Target, a type II toxin-antitoxin system RelE/ParE family toxin from Oscillospiraceae: MKYNVVFEQLAENDLTDIFEYICNKLHEPETAVRIYRSLKKDILSLETMPFRFALLEEKPYKSMGVRCIAIENYTAFYIPDNNTKTVHILRVLYNRRDWQAIL

Starting design, a 90-residue minibinder: MTERERNALLARIGRAIVRDGLRERYGVNPTDDEVDLFGEAIYLVLKRAVQKLIAHEREGAPESAHRAVLSNLSSMVSALIGAMAKELRQ

Here is the predicted structure of the unmutated complex.
Amino acid sequence: MKYNVVFEQLAENDLTDIFEYICNKLHEPETAVRIYRSLKKDILSLETMPFRFALLEEKPYKSMGVRCIAIENYTAFYIPDNNTKTVHILRVLYNRRDWQAIL
Amino acid sequence: MTERERNALLARIGRAIVRDGLRERYGVNPTDDEVDLFGEAIYLVLKRAVQKLIAHEREGAPESAHRAVLSNLSSMVSALIGAMAKELRQ
């Protein structure tokens, strides 16, 4: 059974921020393209078995059903919804530690 | 035009920029899946630029701010298309 993977607005903004940082500040458009491809590949893999990663331990994220997947130096935060067969991608952030200040 | 309609238009423009840019500038003929993937990347960049232009208009920002957004957009899209071409030639 495949889930529909949907990027929420904040996650889209995160991806755009990543592009802008790597292209404009680091002057590495090839890196930006490679990382974008890598992020999309691993995030879209959540179409299958999206409950395979553990819930975040912190309240209220655990009760909300928030899980994460690590992709290189990025972490994608998501909620799978079995009722709608949808995986909601909430954020894509550099380094897992930073999410505690941002989520 | 609604925000949803504008975003749909930007998505179509993003795919066109990728297909035409790769073909015309680099001689690369991408698959439909590659156009969809990379078109979404260009769409995100276009959407951000449009949001900045709308915000500048609301604030009464000077023409130089408008030009800066457009210059950055042009430079970034050009760089990304070149990077995409390199990625696909591998």

The site was a mostly helical face of the target, where Leu15, Phe19, Cys23, Pro29, Val33 and Tyr36 offered nonpolar surface among acidic Glu12, Asp17, Glu20 and Glu30 and basic Arg37 and Lys40. The binder met it with its second helix (including positions 37 to 52) and its third (including 72 to 87). All structures and outcomes here were computed, and no affinity was measured. Each trial made substitutions in the binder and was compared with the working design, the best one so far.

Trial 1 changed Lys52 to Asn, Ala79 to Val and Ala83 to Tyr. Lys52 had formed a salt bridge with the target's Glu20. Both alanines had rested on the target's Pro29, and Ala83 also on Glu30 and Val33. Predicted binding was much weaker, and the starting design was kept. No reliable complex emerged, possibly because a tyrosine ring needed more room than the helices left at position 83.

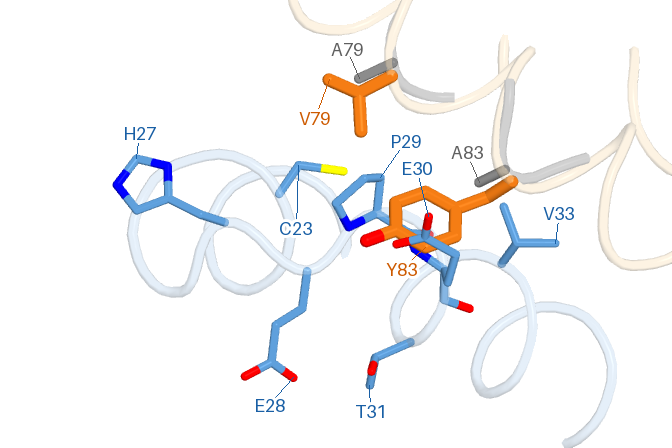
Ala83 to Tyr and Ala79 to Val on the earlier pose near the target's Pro29, Glu30 and Val33, with old side chains gray, new ones orange and target residues blue. In every panel, a dashed line is a polar contact in that particular model; the text goes by what most predictions agree on, which may be fewer bonds.

Trial 2 changed Leu37 to Ile, Glu40 to Asp and Met84 to Gly. On the target, Leu37 had packed against Tyr36, Arg37 and Lys40, Glu40 had paired with Lys40, and Met84 had touched Val33. Predicted affinity fell sharply, and the set was dropped. The binder's placement was uncertain. All three replacements favor helices less, and glycine leaves no side chain to cover Val33.

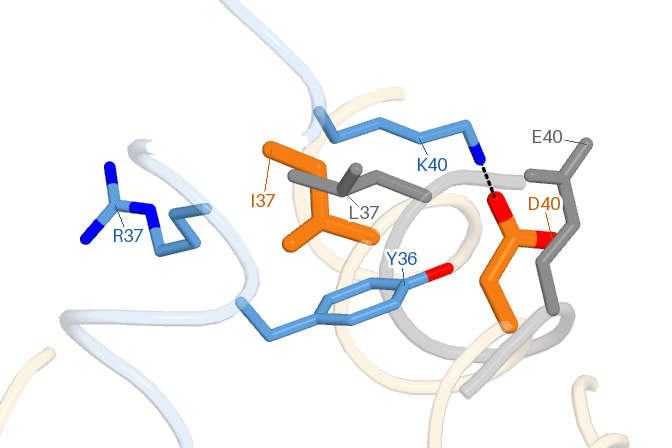
Leu37 to Ile and Glu40 to Asp beside the target's Tyr36, Arg37 and Lys40.

In trial 3, the substitutions were Arg4 to Glu, Glu40 to Tyr and Met76 to Leu. Arg4 had made no lasting target contact, Glu40 had formed a salt bridge to the target's Lys40, and Met76 had lain against its Phe19, Glu20 and Cys23. Predicted binding was improved, and this became the working design. Tyr40 hydrogen-bonded to the target's Glu12 and packed against Glu12, Tyr36 and Lys40. Leu76 kept only Cys23, and the binder's Asn72 lost its hydrogen bond to the target's Asn24. A ring that covered surface and offered a hydroxyl plausibly outweighed these losses, though Tyr40 was never tested alone.

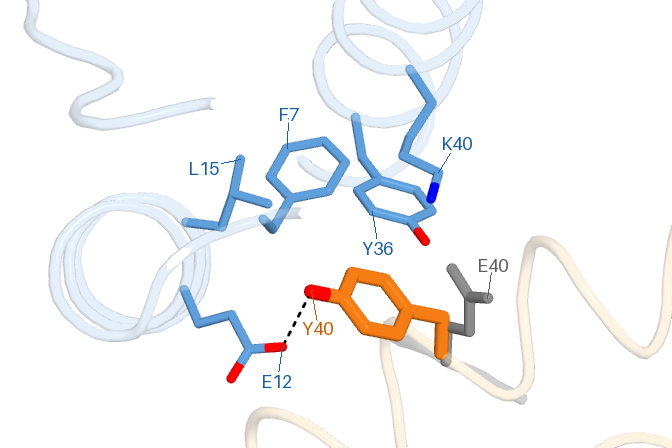
Glu40 to Tyr among the target's Glu12, Tyr36 and Lys40.

Trial 4 changed Tyr40 to Lys, Leu44 to Met and Arg48 to Tyr. Tyr40 had spanned the target's Glu12, Tyr36 and Lys40, and Leu44 had packed on its Glu12 and Leu15. Arg48 had formed salt bridges with the target's Asp17 and Glu20, hydrogen-bonded to the Asn13 backbone and leaned on Thr16. The variant was a far poorer predicted binder and was discarded. It had no dependable pose, perhaps because position 48 lost its charge while the new lysine sat near the target's own Lys40.

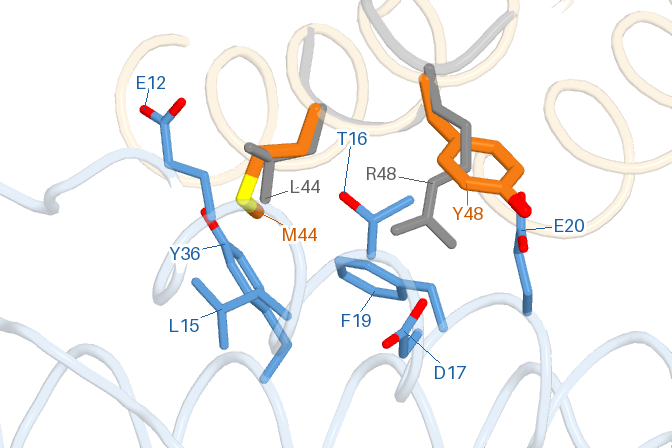
Arg48 to Tyr and Leu44 to Met on the earlier pose, near the target's Leu15, Asp17 and Glu20.

Trial 5 changed Leu37 to Met, Tyr43 to Phe and Leu44 to Glu. Leu37 had sat against the target's Tyr36, Arg37 and Lys40, Tyr43 had grazed its Glu12, and Leu44 had covered Glu12 and Leu15. These substitutions were expected to reduce affinity greatly and were not kept. The complex could not be modelled with confidence. Glu44 would have put a negative charge beside the target's acidic Glu12 and nonpolar Leu15, a likely mismatch with both.

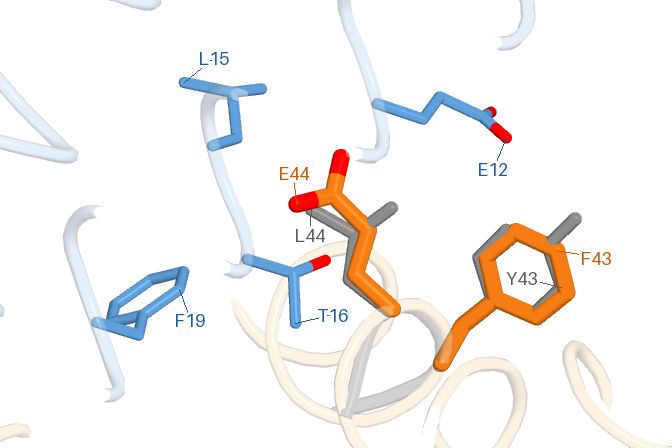
Leu44 to Glu and Tyr43 to Phe on the earlier pose, beside the target's Glu12 and Leu15.

Trial 6 combined Gln51 to Glu, Glu57 to Ala and Ala79 to Ile. Gln51 had brushed the target's Gln9, Glu57 had no regular partner on the target, and Ala79 had touched its Pro29. Predicted affinity rose, and all three substitutions entered the working design. Ile79 still packed on Pro29, Glu51 lightly touched Gln9 and Asn13, and Ala57 made no steady contact. The larger isoleucine may have covered the proline ring better, but the nearly unchanged contacts did not establish the cause.

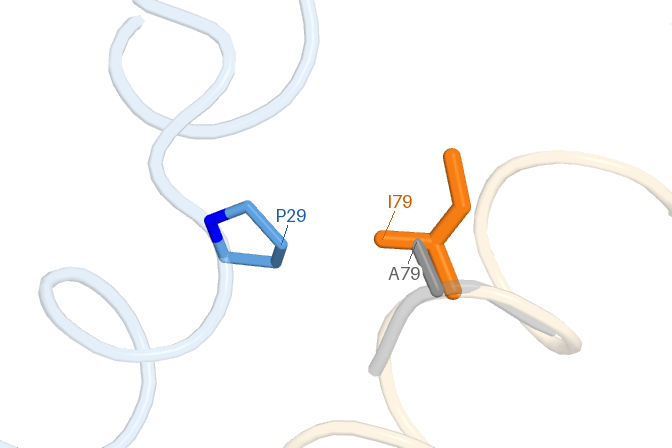
Ala79 to Ile against the target's Pro29.

Trial 7 changed Ala41 to Val, Leu76 to Phe and Ala83 to Thr. On the target, Ala41 had fitted against Phe19 and Tyr36, Leu76 against Cys23, and Ala83 against Pro29, Glu30 and Val33. Predicted binding was greatly reduced, so the working design stood. Val41 and Thr83 kept those packing partners, Phe76 added Phe19, Glu20 and Asn24, and the binder's Tyr43 gained a hydrogen bond to Glu12. However, the binder's Leu80, Met84 and Lys86 lost their packing on Cys23, Val33 and Glu30, respectively. The extra bulk may have pushed the third helix out of its close fit.

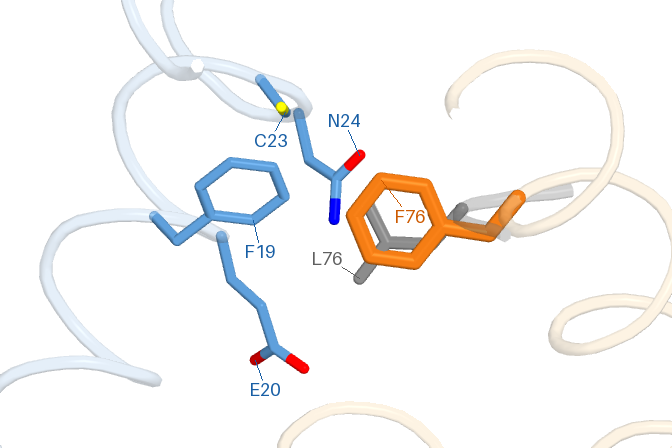
Leu76 to Phe near the target's Phe19, Glu20, Cys23 and Asn24.

In trial 8, the changes were Leu44 to Tyr, Ala83 to Tyr and Met84 to Leu. Leu44 had contacted the target's Glu12 and Leu15, Ala83 its Pro29, Glu30 and Val33, and Met84 its Val33. Predicted affinity fell steeply, and the variant was set aside. No convincing pose was found, which suggested that one or both tyrosines crowded the interface.

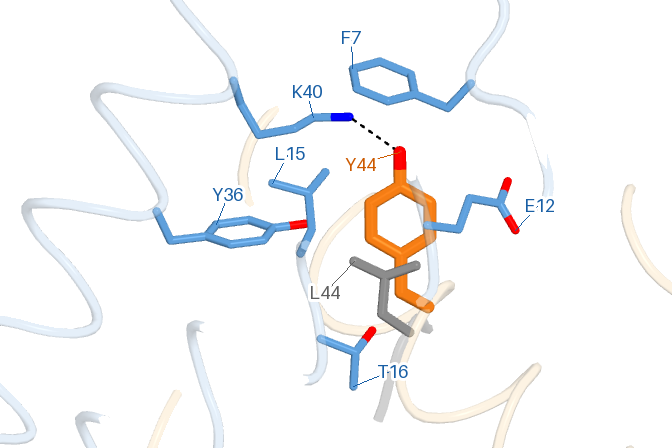
Leu44 to Tyr near the target's Glu12, Leu15 and Tyr36.

Trial 9 changed Phe38 to Leu, Glu51 to Gln and Ala83 to Ser. Phe38 had packed on the target's Val33 and Arg37, Glu51 had skimmed its Gln9 and Asn13, and Ala83 had met Pro29, Glu30 and Val33. Predicted binding was far weaker, and nothing was carried forward. Leu38 and Ser83 both lost Val33, Gln51 grazed only Gln9, and the binder's Leu80 lost the target's Cys23. A smaller side chain at 38 and a polar one at 83 probably left Val33 poorly covered.

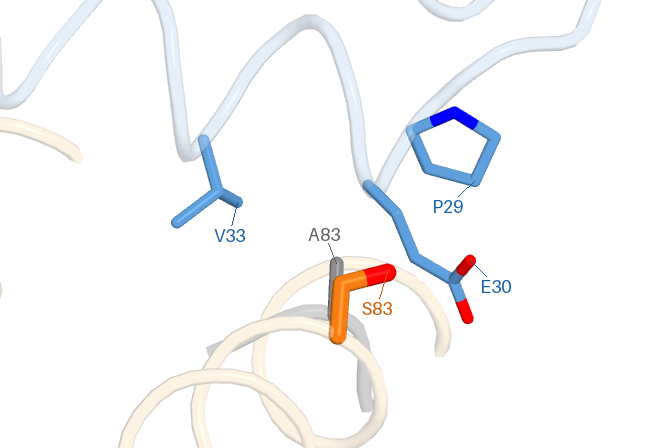
Ala83 to Ser beside the target's Pro29, Glu30 and Val33.

Trial 10 changed Phe38 to Glu, Lys47 to His and Leu80 to Lys. Phe38 had covered the target's Val33 and Arg37, Lys47 had formed a salt bridge with its Glu12, and Leu80 had packed on Phe19 and Cys23. This much poorer predicted binder was rejected. Its position on the target was unresolved. Charges at 38 and 80 would be costly to bury against nonpolar surface, and mostly neutral histidine would replace lysine's ion pair poorly.

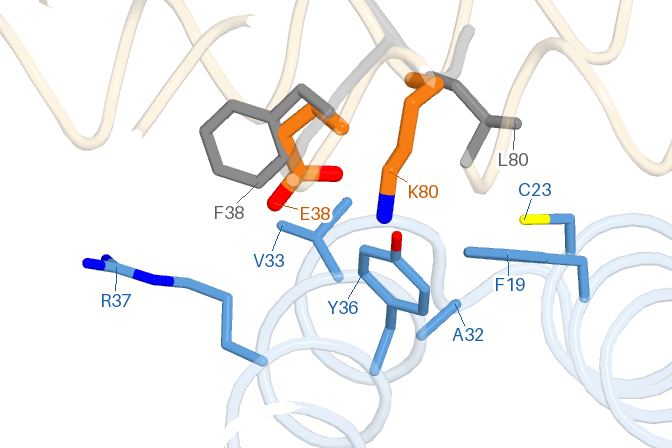
Leu80 to Lys and Phe38 to Glu on the earlier pose, near the target's Phe19, Cys23, Val33 and Arg37.

Trial 11 brought together Glu51 to Gln, His66 to Tyr and Asn72 to Arg. Glu51 had made glancing contact with the target's Gln9 and Asn13, while the other two had no consistent target partner. Predicted binding was essentially unchanged, and the working design was retained. Gln51 brushed the target's Gln9, Arg72 brushed its Asn24, and Tyr66 made no steady contact. These positions seemed too peripheral to matter much.

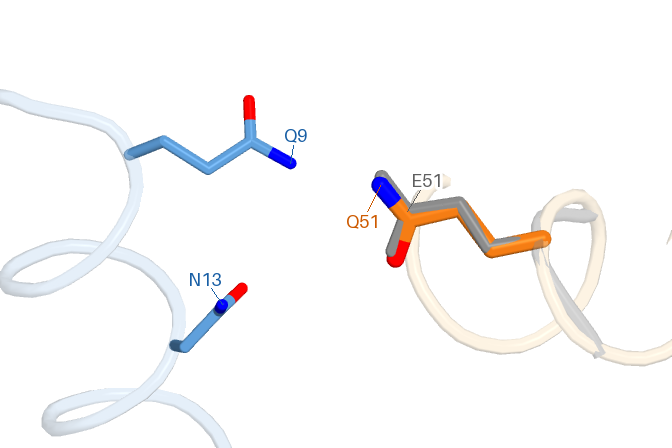
Glu51 to Gln near the target's Gln9 and Asn13.

Trial 12 changed Leu37 to Trp, Tyr40 to His and Met84 to Leu. Leu37 had packed on the target's Tyr36, Arg37 and Lys40, Tyr40 had touched Tyr36 and Lys40 and hydrogen-bonded to Glu12, and Met84 had rested on Val33. The set was expected to reduce affinity substantially and was dropped. Trp37 kept a backbone hydrogen bond to Tyr36 but traded its packing there for the target's Lys41. His40 hydrogen-bonded to Tyr36 instead of Glu12, and Leu84 scarcely reached Val33. Although the binder's Phe38 gained Tyr36, its Leu80, Ala83 and Glu87 lost packing on Phe19, Val33 and Arg37, respectively, suggesting a looser fit overall.

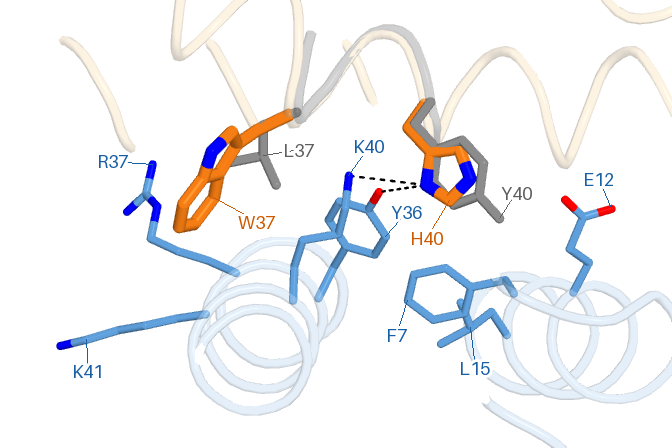
Leu37 to Trp and Tyr40 to His near the target's Glu12, Tyr36, Lys40 and Lys41.

Trial 13 changed Arg48 to Asn, Lys52 to Asn and Glu87 to Tyr. Arg48 had paired with the target's Asp17 and Glu20, Lys52 by then only grazed Glu20, and Glu87 had packed on Val33 and formed a salt bridge with Arg37. Predicted binding was severely reduced, and the variant was not kept. No trustworthy pose remained, plausibly because neutral replacements removed charge pairing from both helices.

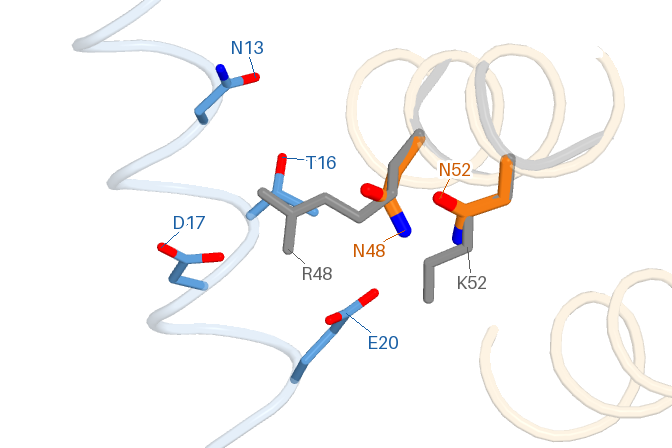
Arg48 to Asn and Lys52 to Asn on the earlier pose, near the target's Asp17 and Glu20.

In trial 14, the substitutions were Tyr40 to Val, Lys47 to Phe and Arg48 to Gln. Tyr40 and Lys47 had both engaged the target's Glu12, and Arg48 its Asn13, Thr16, Asp17 and Glu20. Predicted affinity fell a long way, leaving the working design in place. The binder could not be placed reliably. The target's acidic patch had probably lost too much, since valine and phenylalanine have no polar side-chain groups and glutamine has no charge.

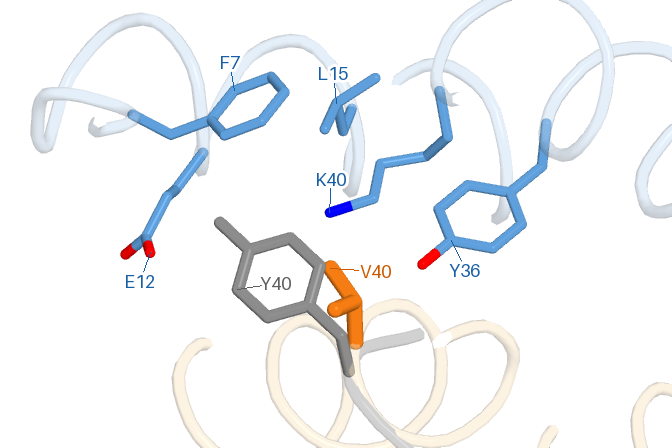
Tyr40 to Val on the earlier pose, among the target's Glu12, Tyr36 and Lys40.

Trial 15 changed Leu44 to Val, Arg48 to Asn and Leu76 to Gln. The leucines had packed on the target, Leu44 at Glu12 and Leu15 and Leu76 at Cys23, while Arg48 had bridged its Asp17 and Glu20. Predicted binding was much weaker, and the set was discarded. With no clear pose to inspect, the likely costs were shorter reach at 44, lost charge at 48 and a polar amide beside Cys23.

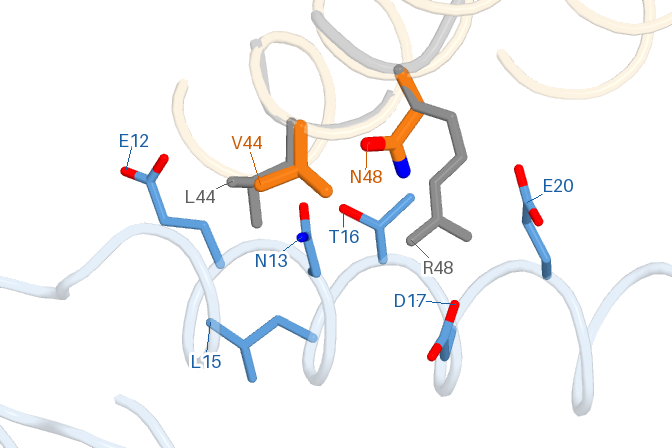
Arg48 to Asn and Leu44 to Val on the earlier pose, near the target's Leu15, Asp17 and Glu20.

Trial 16 changed Met84 to Ala, Lys86 to Gln and Glu87 to Arg. Met84 had touched the target's Val33, and Lys86 and Glu87 had formed salt bridges with its Glu30 and Arg37, respectively. The result was a far poorer predicted binder and was not adopted. It docked differently, with Ala84 grazing the target's Met64, Gln86 hydrogen-bonding to its Glu8 and His88, and Arg87 to its Ser63 backbone. In the original pose, Arg87 would have faced the like-charged Arg37, which may have encouraged the move.

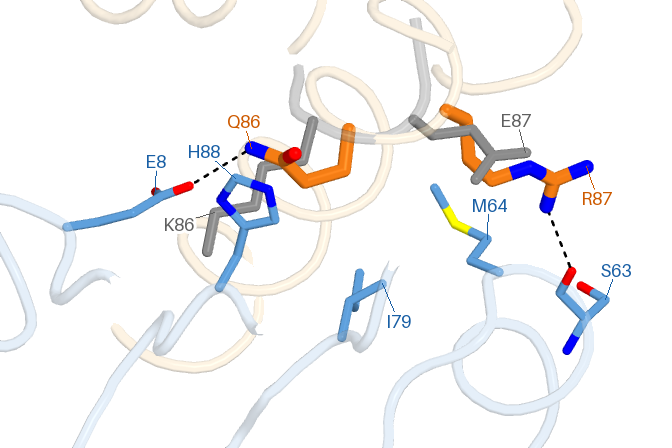
Lys86 to Gln and Glu87 to Arg, with the old binder laid onto the new pose near the target's Glu8, Ser63 and His88.

The best design overall came from trial 6: MTEEERNALLARIGRAIVRDGLRERYGVNPTDDEVDLFGYAIYLVLKRAVEKLIAHAREGAPESAHRAVLSNLSSLVSILIGAMAKELRQ

It carried Arg4 to Glu, Glu40 to Tyr, Gln51 to Glu, Glu57 to Ala, Met76 to Leu and Ala79 to Ile. Its predicted binding was much stronger than the starting design's, and its interface was modelled with confidence.

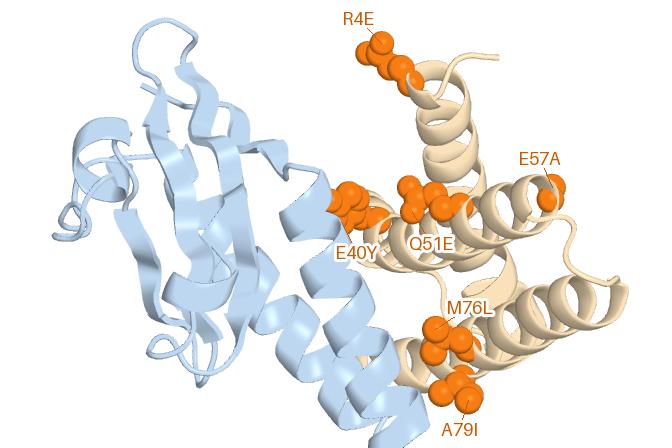
The final complex, with the target pale blue, the binder pale orange and the side chains that differ from the start as orange spheres.

Because substitutions always came in groups, the preference at each position remained an inference. The predictions favored closely fitted nonpolar side chains on the binder: Leu37 and Ala41 against the target's Tyr36, Leu44 against Leu15, Leu76 against Cys23, Leu80 against Phe19 and Cys23, Ile79 against Pro29, and Phe38, Ala83 and Met84 around Val33. At position 40 they favored tyrosine, which could both pack on the target's Tyr36 and Lys40 and hydrogen-bond to Glu12.

Around that packing, they favored complementary charges: the binder's Lys47 for the target's Glu12, Arg48 for Asp17 and Glu20, Lys86 for Glu30, and Glu87 for Arg37. Binder positions 51, 66 and 72 appeared tolerant. The predictions argued against enlarging the alanines at 41 and 83, resizing the leucines at 37 and 44, placing charged or polar groups at 38, 44, 76 or 80, shortening Met84, and neutralizing or reversing the paired charges, especially Arg48.